# Side-chain choices for a nanobody against SecC

The target is the zinc chelation protein SecC from Brevibacillus laterosporus.

Target sequence: MLHKYIDLDLTWDNENYITTAHNIVKNMQADYKPDTIAAAINLWHKYAHATHPVIRKAGIIEASIEYSIATIMDIPITQAALASKYNVSAGTISKRVQDMLDNDWFTEQTTS

Starting nanobody, numbered sequentially along the chain: EVQLVESGGGLVQAGGSLRLSCVASGITLPRRRLAWYRQPPGNERDWVATIYRDFTVMADSVKGRFTVSRDNAKNTLYLQMNSLEPEDTATYYCWDRDSKIWGQGTLVTVSS

Modelled complex:
């Protein structure tokens, strides 16, 4: 179960990150396959561990993770639909998604 | 122009292992959304795995048995397949989301 995965298999720096991971499951379980939701949790865990974000408002991370994983996995979704679902602005989602997908927080390095 | 060339397919007994390679040209792998798909005989292509930077996602049917990796110096994507089952019999394709280019495929046959 994904809730056990979050609580038992992953290590989190902050209780708010754990709560956000459980919200991701809750918000995505009706519309996404379990492997997509697991990927969303893994993206959140990796991002949170690398960037240590401050969570100021519920829904921003959840919406941005859903959009980001859908983009990676080529699942059609719009930022406008997620803005409505999570009651946040599309602009806020766009900015966070850019940070998650296009910033250099990823740890990969080019081998020479 | 983007070109993807798969290799490493063959005949293997159930329980065995194979490693598939996808050599890319015309792109640099770290920032591409690359995927493995497979097409069982007489069926549609099924998603197997996606890699984006150092983030990977596996389909539930192969999780724990297959892993995906990349060698940036060789511009090569790998699919390590362990504990192979007859249901894994398929032509395996490498795919680049941004260019929408497919490789030619490499056939894997798993005998019981």
């Amino acid at each position: 179960m994904l809730h056990k995965y979050i609580d038992l298999d992953l290590t989190w720096d902050n209780e708010n990150y754990i709560t956000t991971a459980h919200n991701i499951v809750k918000n995505m379980q009706a519309d996404y396959k379990p492997d997509t939701i697991a990927a969303a949790i893994n993206l959140w865990h990796k991002y949170a561990h690398a960037t240590h974000p401050v969570i100021r408002k519920a829904g921003i991370i959840e919406a941005s993770i859903e959009y980001s994983i859908a983009t990676i996995m080529d699942i059609p979704i719009t930022q406008a639909a997620l803005a409505s679902k999570y009651n946040v602005s599309a602009g806020t989602i766009s900015k966070r998604v850019q940070d998650m997908l296009d910033n250099d927080w990823f740890t990969e390095q080019t081998t020479s | 122009e983007v070109q993807l060339v798969e290799s490493g397919g063959g005949l293997v007994q159930a329980g065995g292992s194979l490693r598939l390679s996808c050599v890319a040209s015309g792109i640099t792998l770290p920032r591409r959304r690359l995927a493995w798909y497979r097409q069982p005989p007489g069926n549609e292509r099924d998603w197997v795995a996606t890699i984006y930077r150092d983030f990977t996602v596996m389909a539930d049917s192969v999780k724990g048995r297959f892993t995906v990796s990349r060698d940036n110096a060789k511009n090569t994507l790998y699919l390590q397949m362990n504990s192979l089952e007859p249901e894994d019999t398929a032509t395996y394709y490498c795919w680049d989301r941004d260019s929408k280019i497919w490789g030619q495929g490499t056939l894997v046959t798993v005998s019981s």

Every structure and every effect on binding described here comes from computation, with no experiment behind it.

## CDR1 and CDR2

What happens when the nanobody's CDR1 is changed from R to Y at position 31? The mutant comes out far behind the starting design in the prediction. R31 forms a salt bridge with target D104, whereas with Y31 no reliable binding pose emerges. The substitution both removes a charge and adds a rigid ring, and either could be responsible.

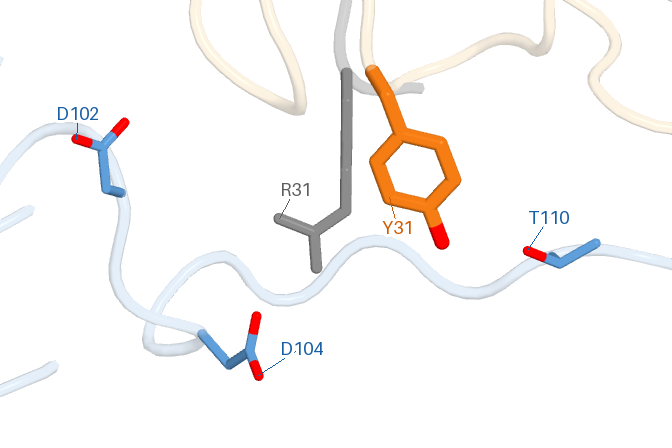
R to Y at position 31, overlaid on the earlier pose near target D102, D104 and T110, with the old side chain gray, the new one orange and target residues blue. Each close-up shows one of several predicted models, with close polar atoms joined by dashes; a bond that most other predictions lack is treated as absent in the text.

How does V to L at position 57, in CDR2, compare? The prediction puts it far behind. V57 rests against A39 and M73 on the target's helices, but the mutant has no dependable pose. Leucine is also hydrophobic, so its greater length or different branching probably fits this spot poorly.

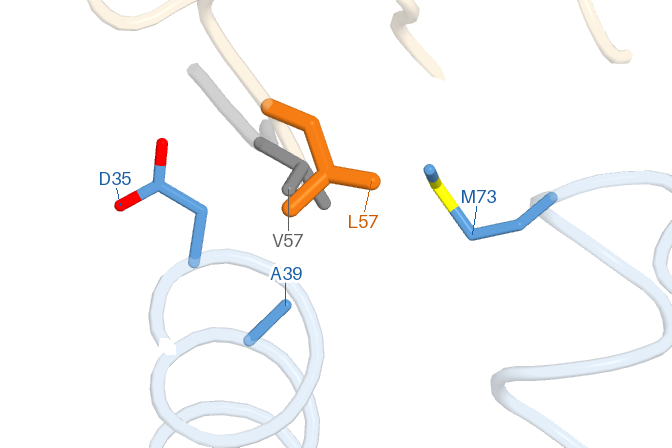
V to L at position 57, beside target D35, A39 and M73.

What does D to L at position 54, also in CDR2, do? It too comes out far behind in the prediction, and the starting design remains the current lead. D54 makes a salt bridge with target K46 and a hydrogen bond to the backbone of target T107. Leucine's side chain can do neither, which may be why the complex cannot be modelled with confidence.

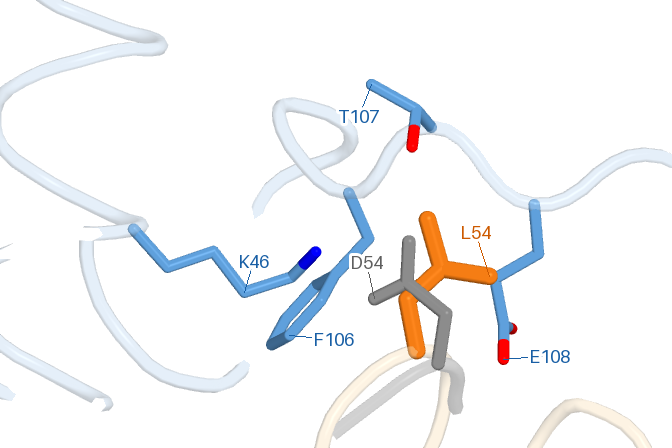
D to L at position 54, overlaid on the earlier pose near target K46, F106, T107 and E108.

What follows from combining R to G at position 31 with K to R at position 100, in CDR3? This mutant comes out ahead in the prediction and becomes the current lead, carrying both substitutions forward. The salt bridge to target D104 disappears, and G31 only grazes target E108. The nanobody's R53 also loses a hydrogen bond to the backbone of target N103, while neither K100 nor R100 touches the target consistently.

These contacts do not explain the gain, and neither substitution can be credited alone. The D104 bridge is evidently dispensable here, which suggests that tyrosine's bulk was the earlier difficulty.

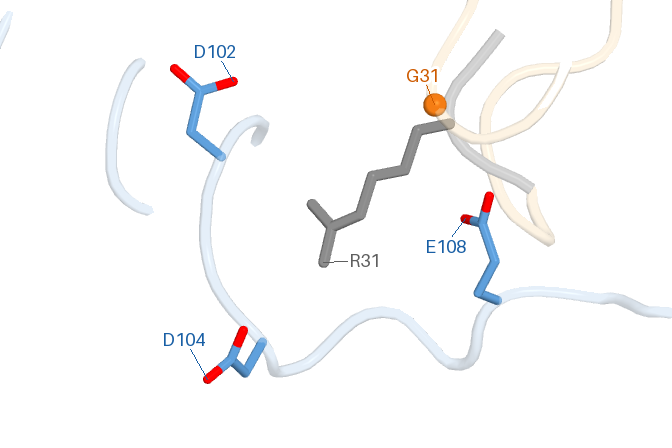
R to G at position 31, near target D102, D104 and E108.

Where does D to S at position 54 leave the design? It comes out behind the current lead in the prediction. Serine keeps the hydrogen bond to the backbone of target T107, but gives up both the packing against that residue and the salt bridge with target K46. A small polar side chain seems to do only part of aspartate's job.

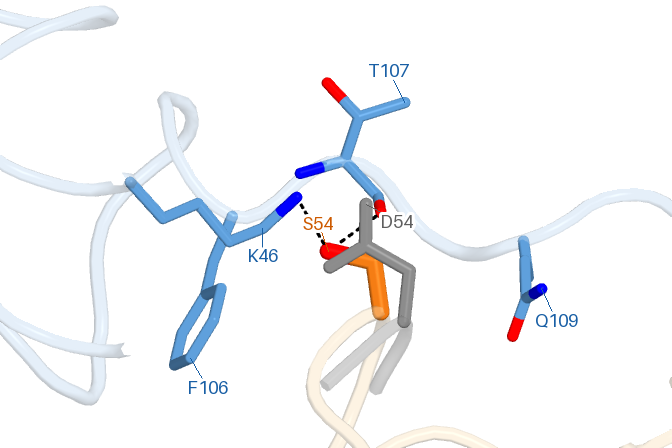
D to S at position 54, beside target K46, F106, T107 and Q109.

What is the effect of R to K at position 33, in CDR1? The mutant falls far behind in the prediction. R33 lies against target T71 and I72, and with lysine the pose becomes uncertain. Since the positive charge is kept, arginine's reach or its broad, flat guanidinium group is probably what matters.

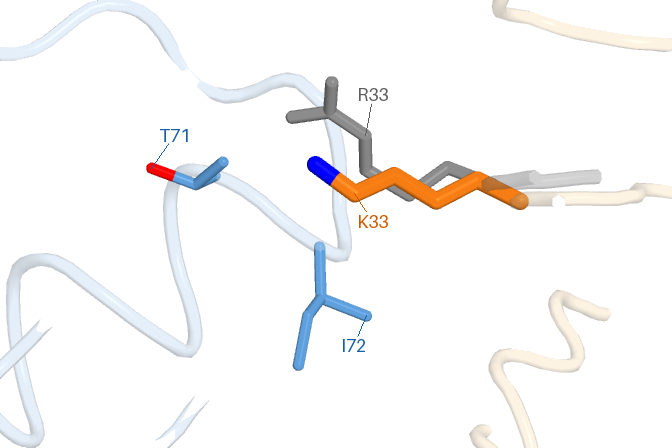
R to K at position 33, beside target T71 and I72.

And R to Q at the neighbouring position 32? Here again the mutant comes out far behind in the prediction. R32 has no lasting contact with the target, yet Q32 leaves no trustworthy pose. The contacts offer no explanation, although an effect on loop shape or overall charge is possible.

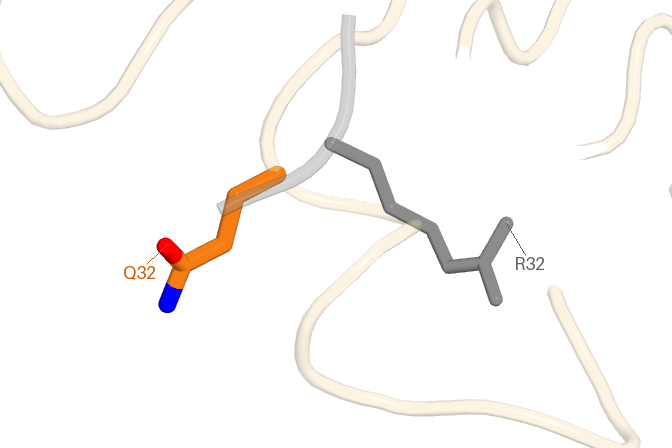
R to Q at position 32, with no target residue close enough to draw.

## CDR3 and the loops beside it

How does R to G at position 97, in CDR3, fare? It comes out far ahead in the prediction, and the current lead now includes G97. R97 packs against target D74 and forms a salt bridge with it, while glycine makes no regular contact. In its place, the nanobody's R33 and R100 each gain a salt bridge to that loop aspartate.

Removing the long side chain plausibly clears the way for two better-placed arginines. A contact that looks favorable by itself may be blocking a better arrangement.

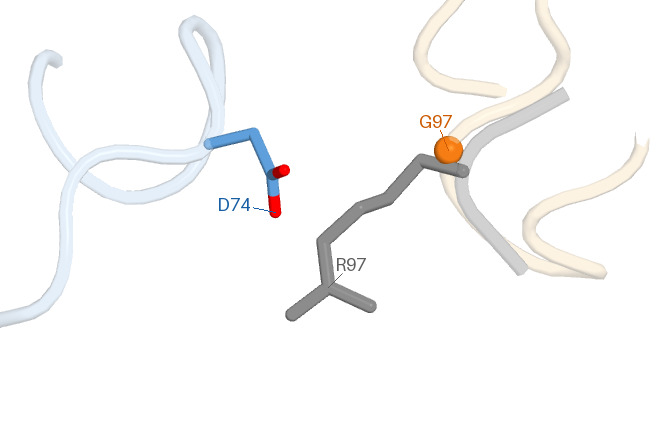
R to G at position 97, beside target D74.

What happens when R to H at position 33 accompanies R to L at position 53, in CDR2? The prediction places the pair far behind. In the current lead, R33 packs on target T71 and I72, hydrogen-bonds to the T71 backbone and bridges to D74. R53 rests on target F106 and hydrogen-bonds to the backbone of target L101.

The mutant has no credible pose. Histidine is shorter and mostly uncharged, and leucine has no side-chain donor, so either could contribute.

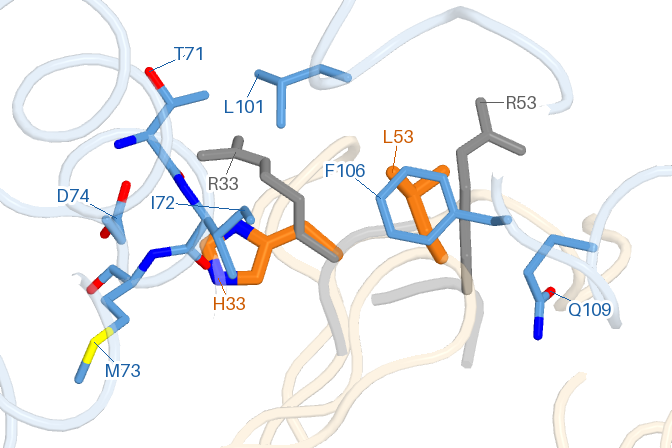
R to H at position 33 and R to L at position 53, overlaid on the earlier pose near target T71, I72, D74, L101 and F106.

What does D to S at position 54 do now that G97 is present? It comes out behind in the prediction, as before. D54 here bridges to target K46, packs against target F106 and E108, and hydrogen-bonds to both the backbone and side chain of target T107. S54 retains the backbone bond and makes a hydrogen bond to K46, while the nanobody's F55 picks up contact with F106. A neutral hydrogen bond appears to be an incomplete replacement for the charge pair and its surrounding contacts.

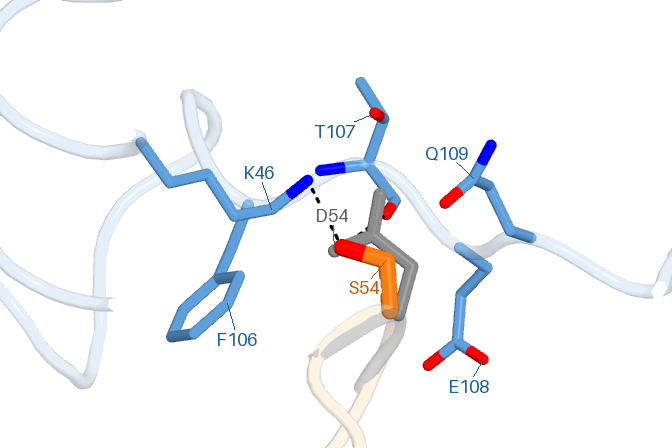
D to S at position 54, beside target K46, F106, T107, E108 and Q109.

## The helical face and its edges

How does the design respond to Y to S at position 52, in CDR2? It lands far behind in the prediction. Y52 packs against target I72, L101 and F106 and hydrogen-bonds to the L101 backbone, whereas the mutant cannot be placed reliably. Serine keeps a hydroxyl but probably lacks the reach for that bond and the surface to cover these hydrophobic residues.

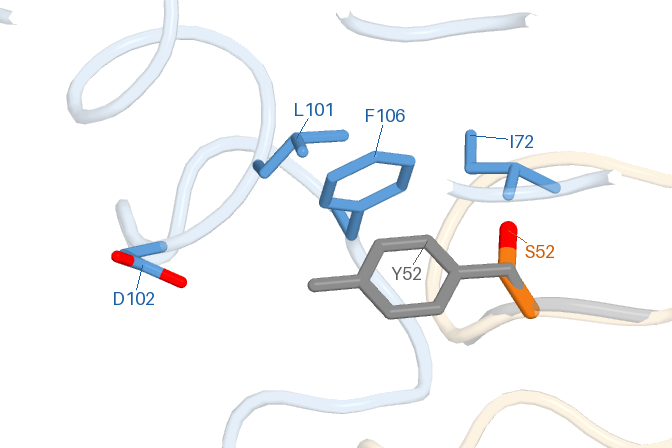
Y to S at position 52, overlaid on the earlier pose near target I72, L101, D102 and F106.

What about R to F at position 33? This mutant comes out far behind in the prediction. The nanobody adopts a different pose, with F33 against target L43, I69 and I72, and the position no longer bonds to target T71 or D74. The ring finds hydrophobic partners, but apparently at the cost of the arrangement arginine supports.

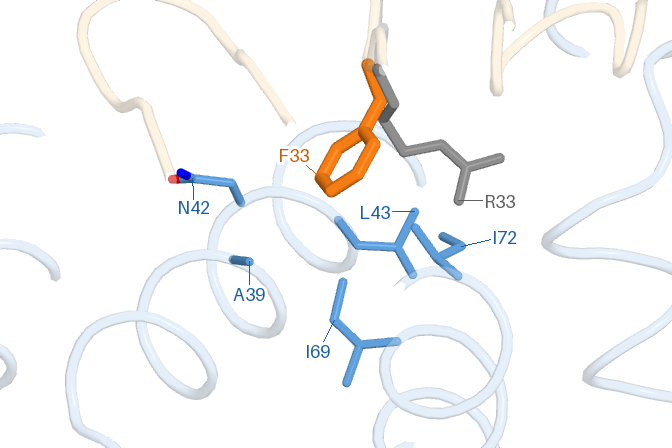
R to F at position 33, with the old binder overlaid on the new pose near target A39, N42, L43, I69 and I72.

What is the result of F to L at position 55, in CDR2? In the prediction it finishes far behind. F55 sits against target A39, N42, L43, I69 and I72, a mostly hydrophobic patch on the helices. L55 merely brushes these residues and target K46, and the nanobody's T50 loses its packing on I72. Leucine seems too small to fill the space occupied by the ring.

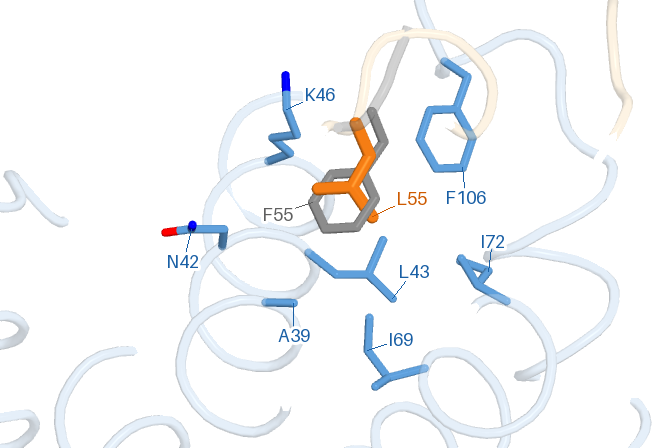
F to L at position 55, among target A39, N42, L43, K46, I69, I72 and F106.

How does G to L at position 31 turn out? It comes out behind in the prediction. Neither residue contacts the target consistently, and the nanobody's R32 actually gains a salt bridge with target D102, so the contacts do not account for the decline. Together with the tyrosine result, it hints that this loop position is better without bulk.

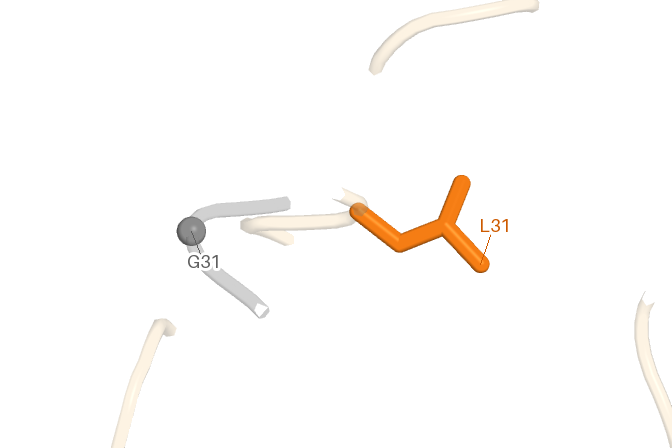
G to L at position 31, with the old binder overlaid on the new pose and no target residue close enough to draw.

What happens with P to R at position 30, in CDR1, plus D to S at position 54? The combination comes out far behind in the prediction. P30 has no steady target contact, and R30 only skims target E108. Of aspartate's contacts, S54 keeps just the bond to the backbone of target T107.

The nanobody's G31 gains a backbone hydrogen bond with E108 and its F55 reaches target F106, but its R33 and T50 lose their packing on target T71 and I72, respectively. Serine alone costs less, so R30 probably adds to the penalty in this pairing.

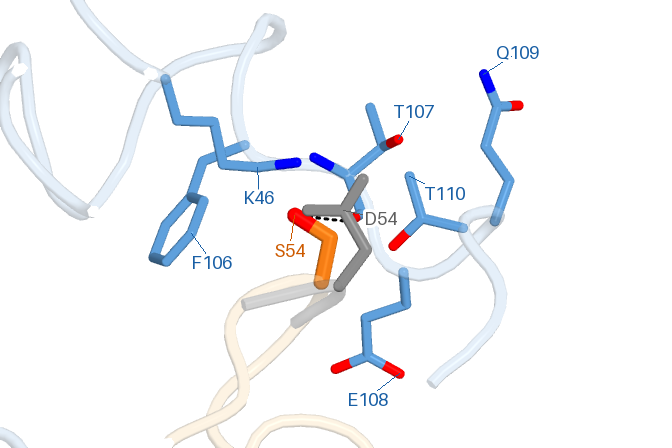
D to S at position 54, beside target K46, F106, T107, E108, Q109 and T110.

How does F to R at position 55 fare alongside R to K at position 100? The prediction leaves it far behind. F55's helical packing and R100's salt bridge with target D74 give way to an uncertain pose. A charge in the hydrophobic patch is a likely problem, but lysine's share cannot be separated out.

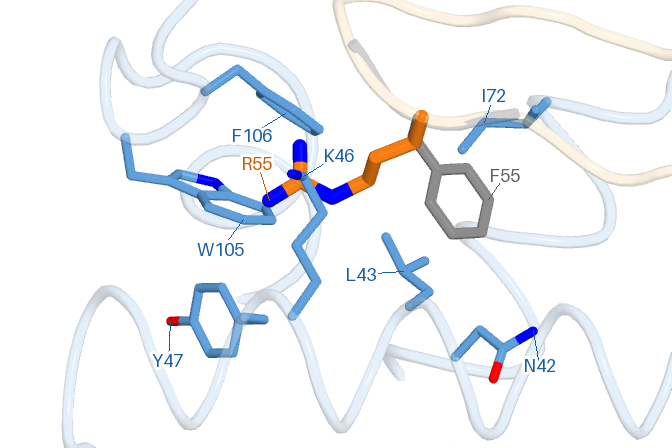
F to R at position 55, overlaid on the earlier pose near target N42, L43, K46, I72 and F106.

What of F to V at position 55 with R to H at position 100? This pair also comes out far behind in the prediction, without a dependable pose. Valine offers even less packing surface than leucine, and histidine is a poor stand-in for arginine opposite target D74. Both changes may count.

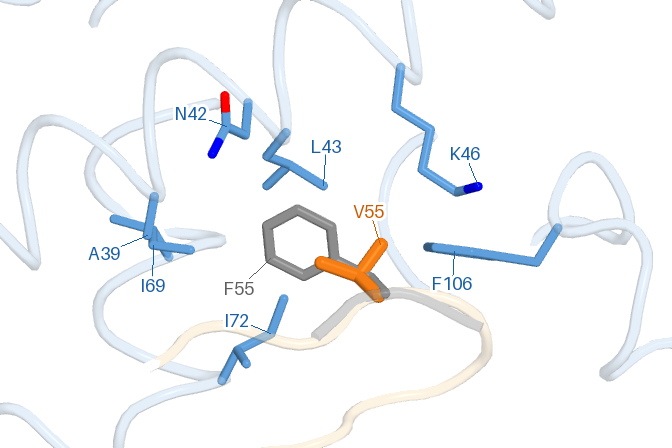
F to V at position 55, overlaid on the earlier pose near target A39, N42, L43, I69 and I72.

And F to Y at position 55, again with R to H at position 100? It ends up far behind in the prediction, and the complex is again unresolved. Tyrosine keeps the ring but adds a hydroxyl that may fit poorly in the helical patch. Because R100's bridge to target D74 is also removed, tyrosine cannot be judged alone.

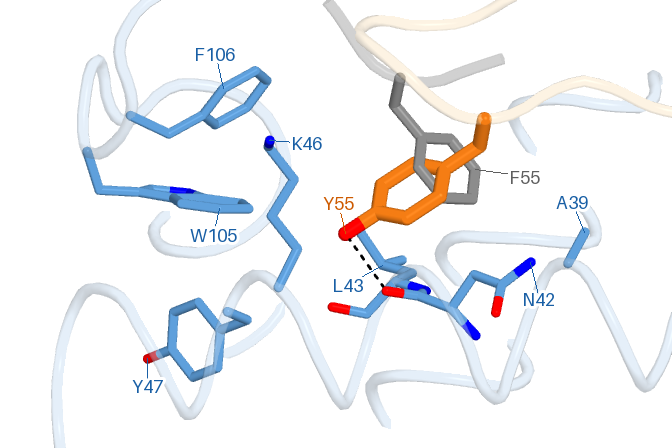
F to Y at position 55, near target A39, N42, L43, K46, Y47, W105 and F106.

What does P to L at position 30 do? It comes out about level in the prediction, and the current lead is unchanged. Leucine packs against target E108, where proline has no regular contact. Touching a charged loop residue with a hydrophobic side chain apparently adds little.

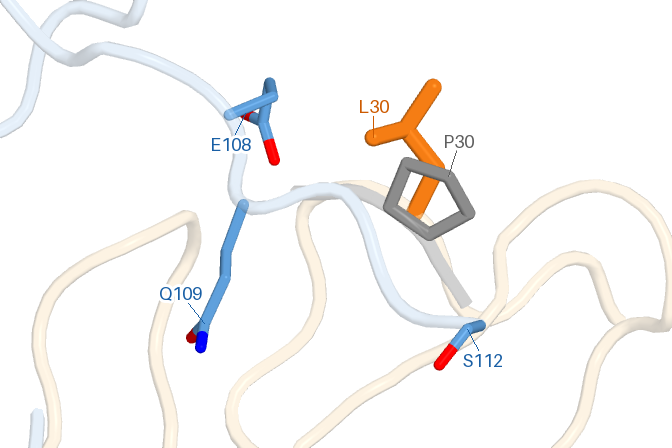
P to L at position 30, near target E108, Q109 and S112.

## What SecC asks of a binder

The best design overall carries R to G at positions 31 and 97 and K to R at position 100. It comes out far ahead of the starting design in the prediction, with a confidently modelled interface.

Its sequence: EVQLVESGGGLVQAGGSLRLSCVASGITLPGRRLAWYRQPPGNERDWVATIYRDFTVMADSVKGRFTVSRDNAKNTLYLQMNSLEPEDTATYYCWDGDSRIWGQGTLVTVSS

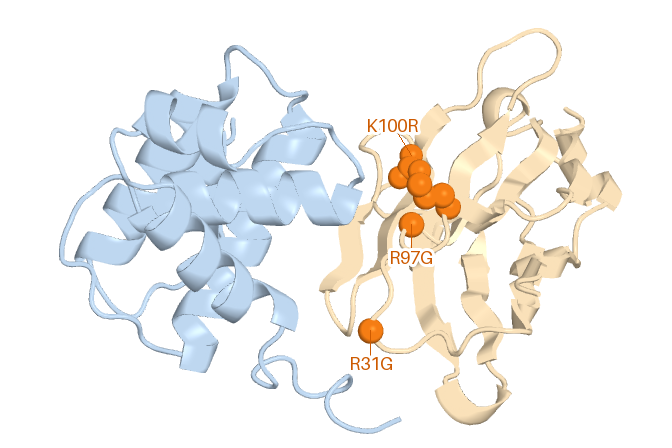
The whole final complex, with the target pale blue, the nanobody pale orange and side chains that differ from the start as orange spheres.

The predictions favor closely fitted hydrophobic side chains in CDR2: F55 on the target's helical patch around L43 and I72, Y52 across target I72, L101 and F106, and compact V57 against target A39 and M73. The nanobody's W47, T50, R53 and W95 supply further packing, though their individual contributions are untested.

Around this core, the predictions favor a negative charge at position 54, where aspartate pairs with target K46 and bonds to target T107. Target D74 is best served by arginines at positions 33 and 100, with glycine at 97 apparently leaving them room.

They disfavor smaller side chains at 52 and 55, leucine at 57, neutral replacements at 54, bulky hydrophobic residues at 31, and the tested replacements of R32 and R33. Keeping the right charge or adding a contact is not enough for stronger predicted binding unless the side chain also fits.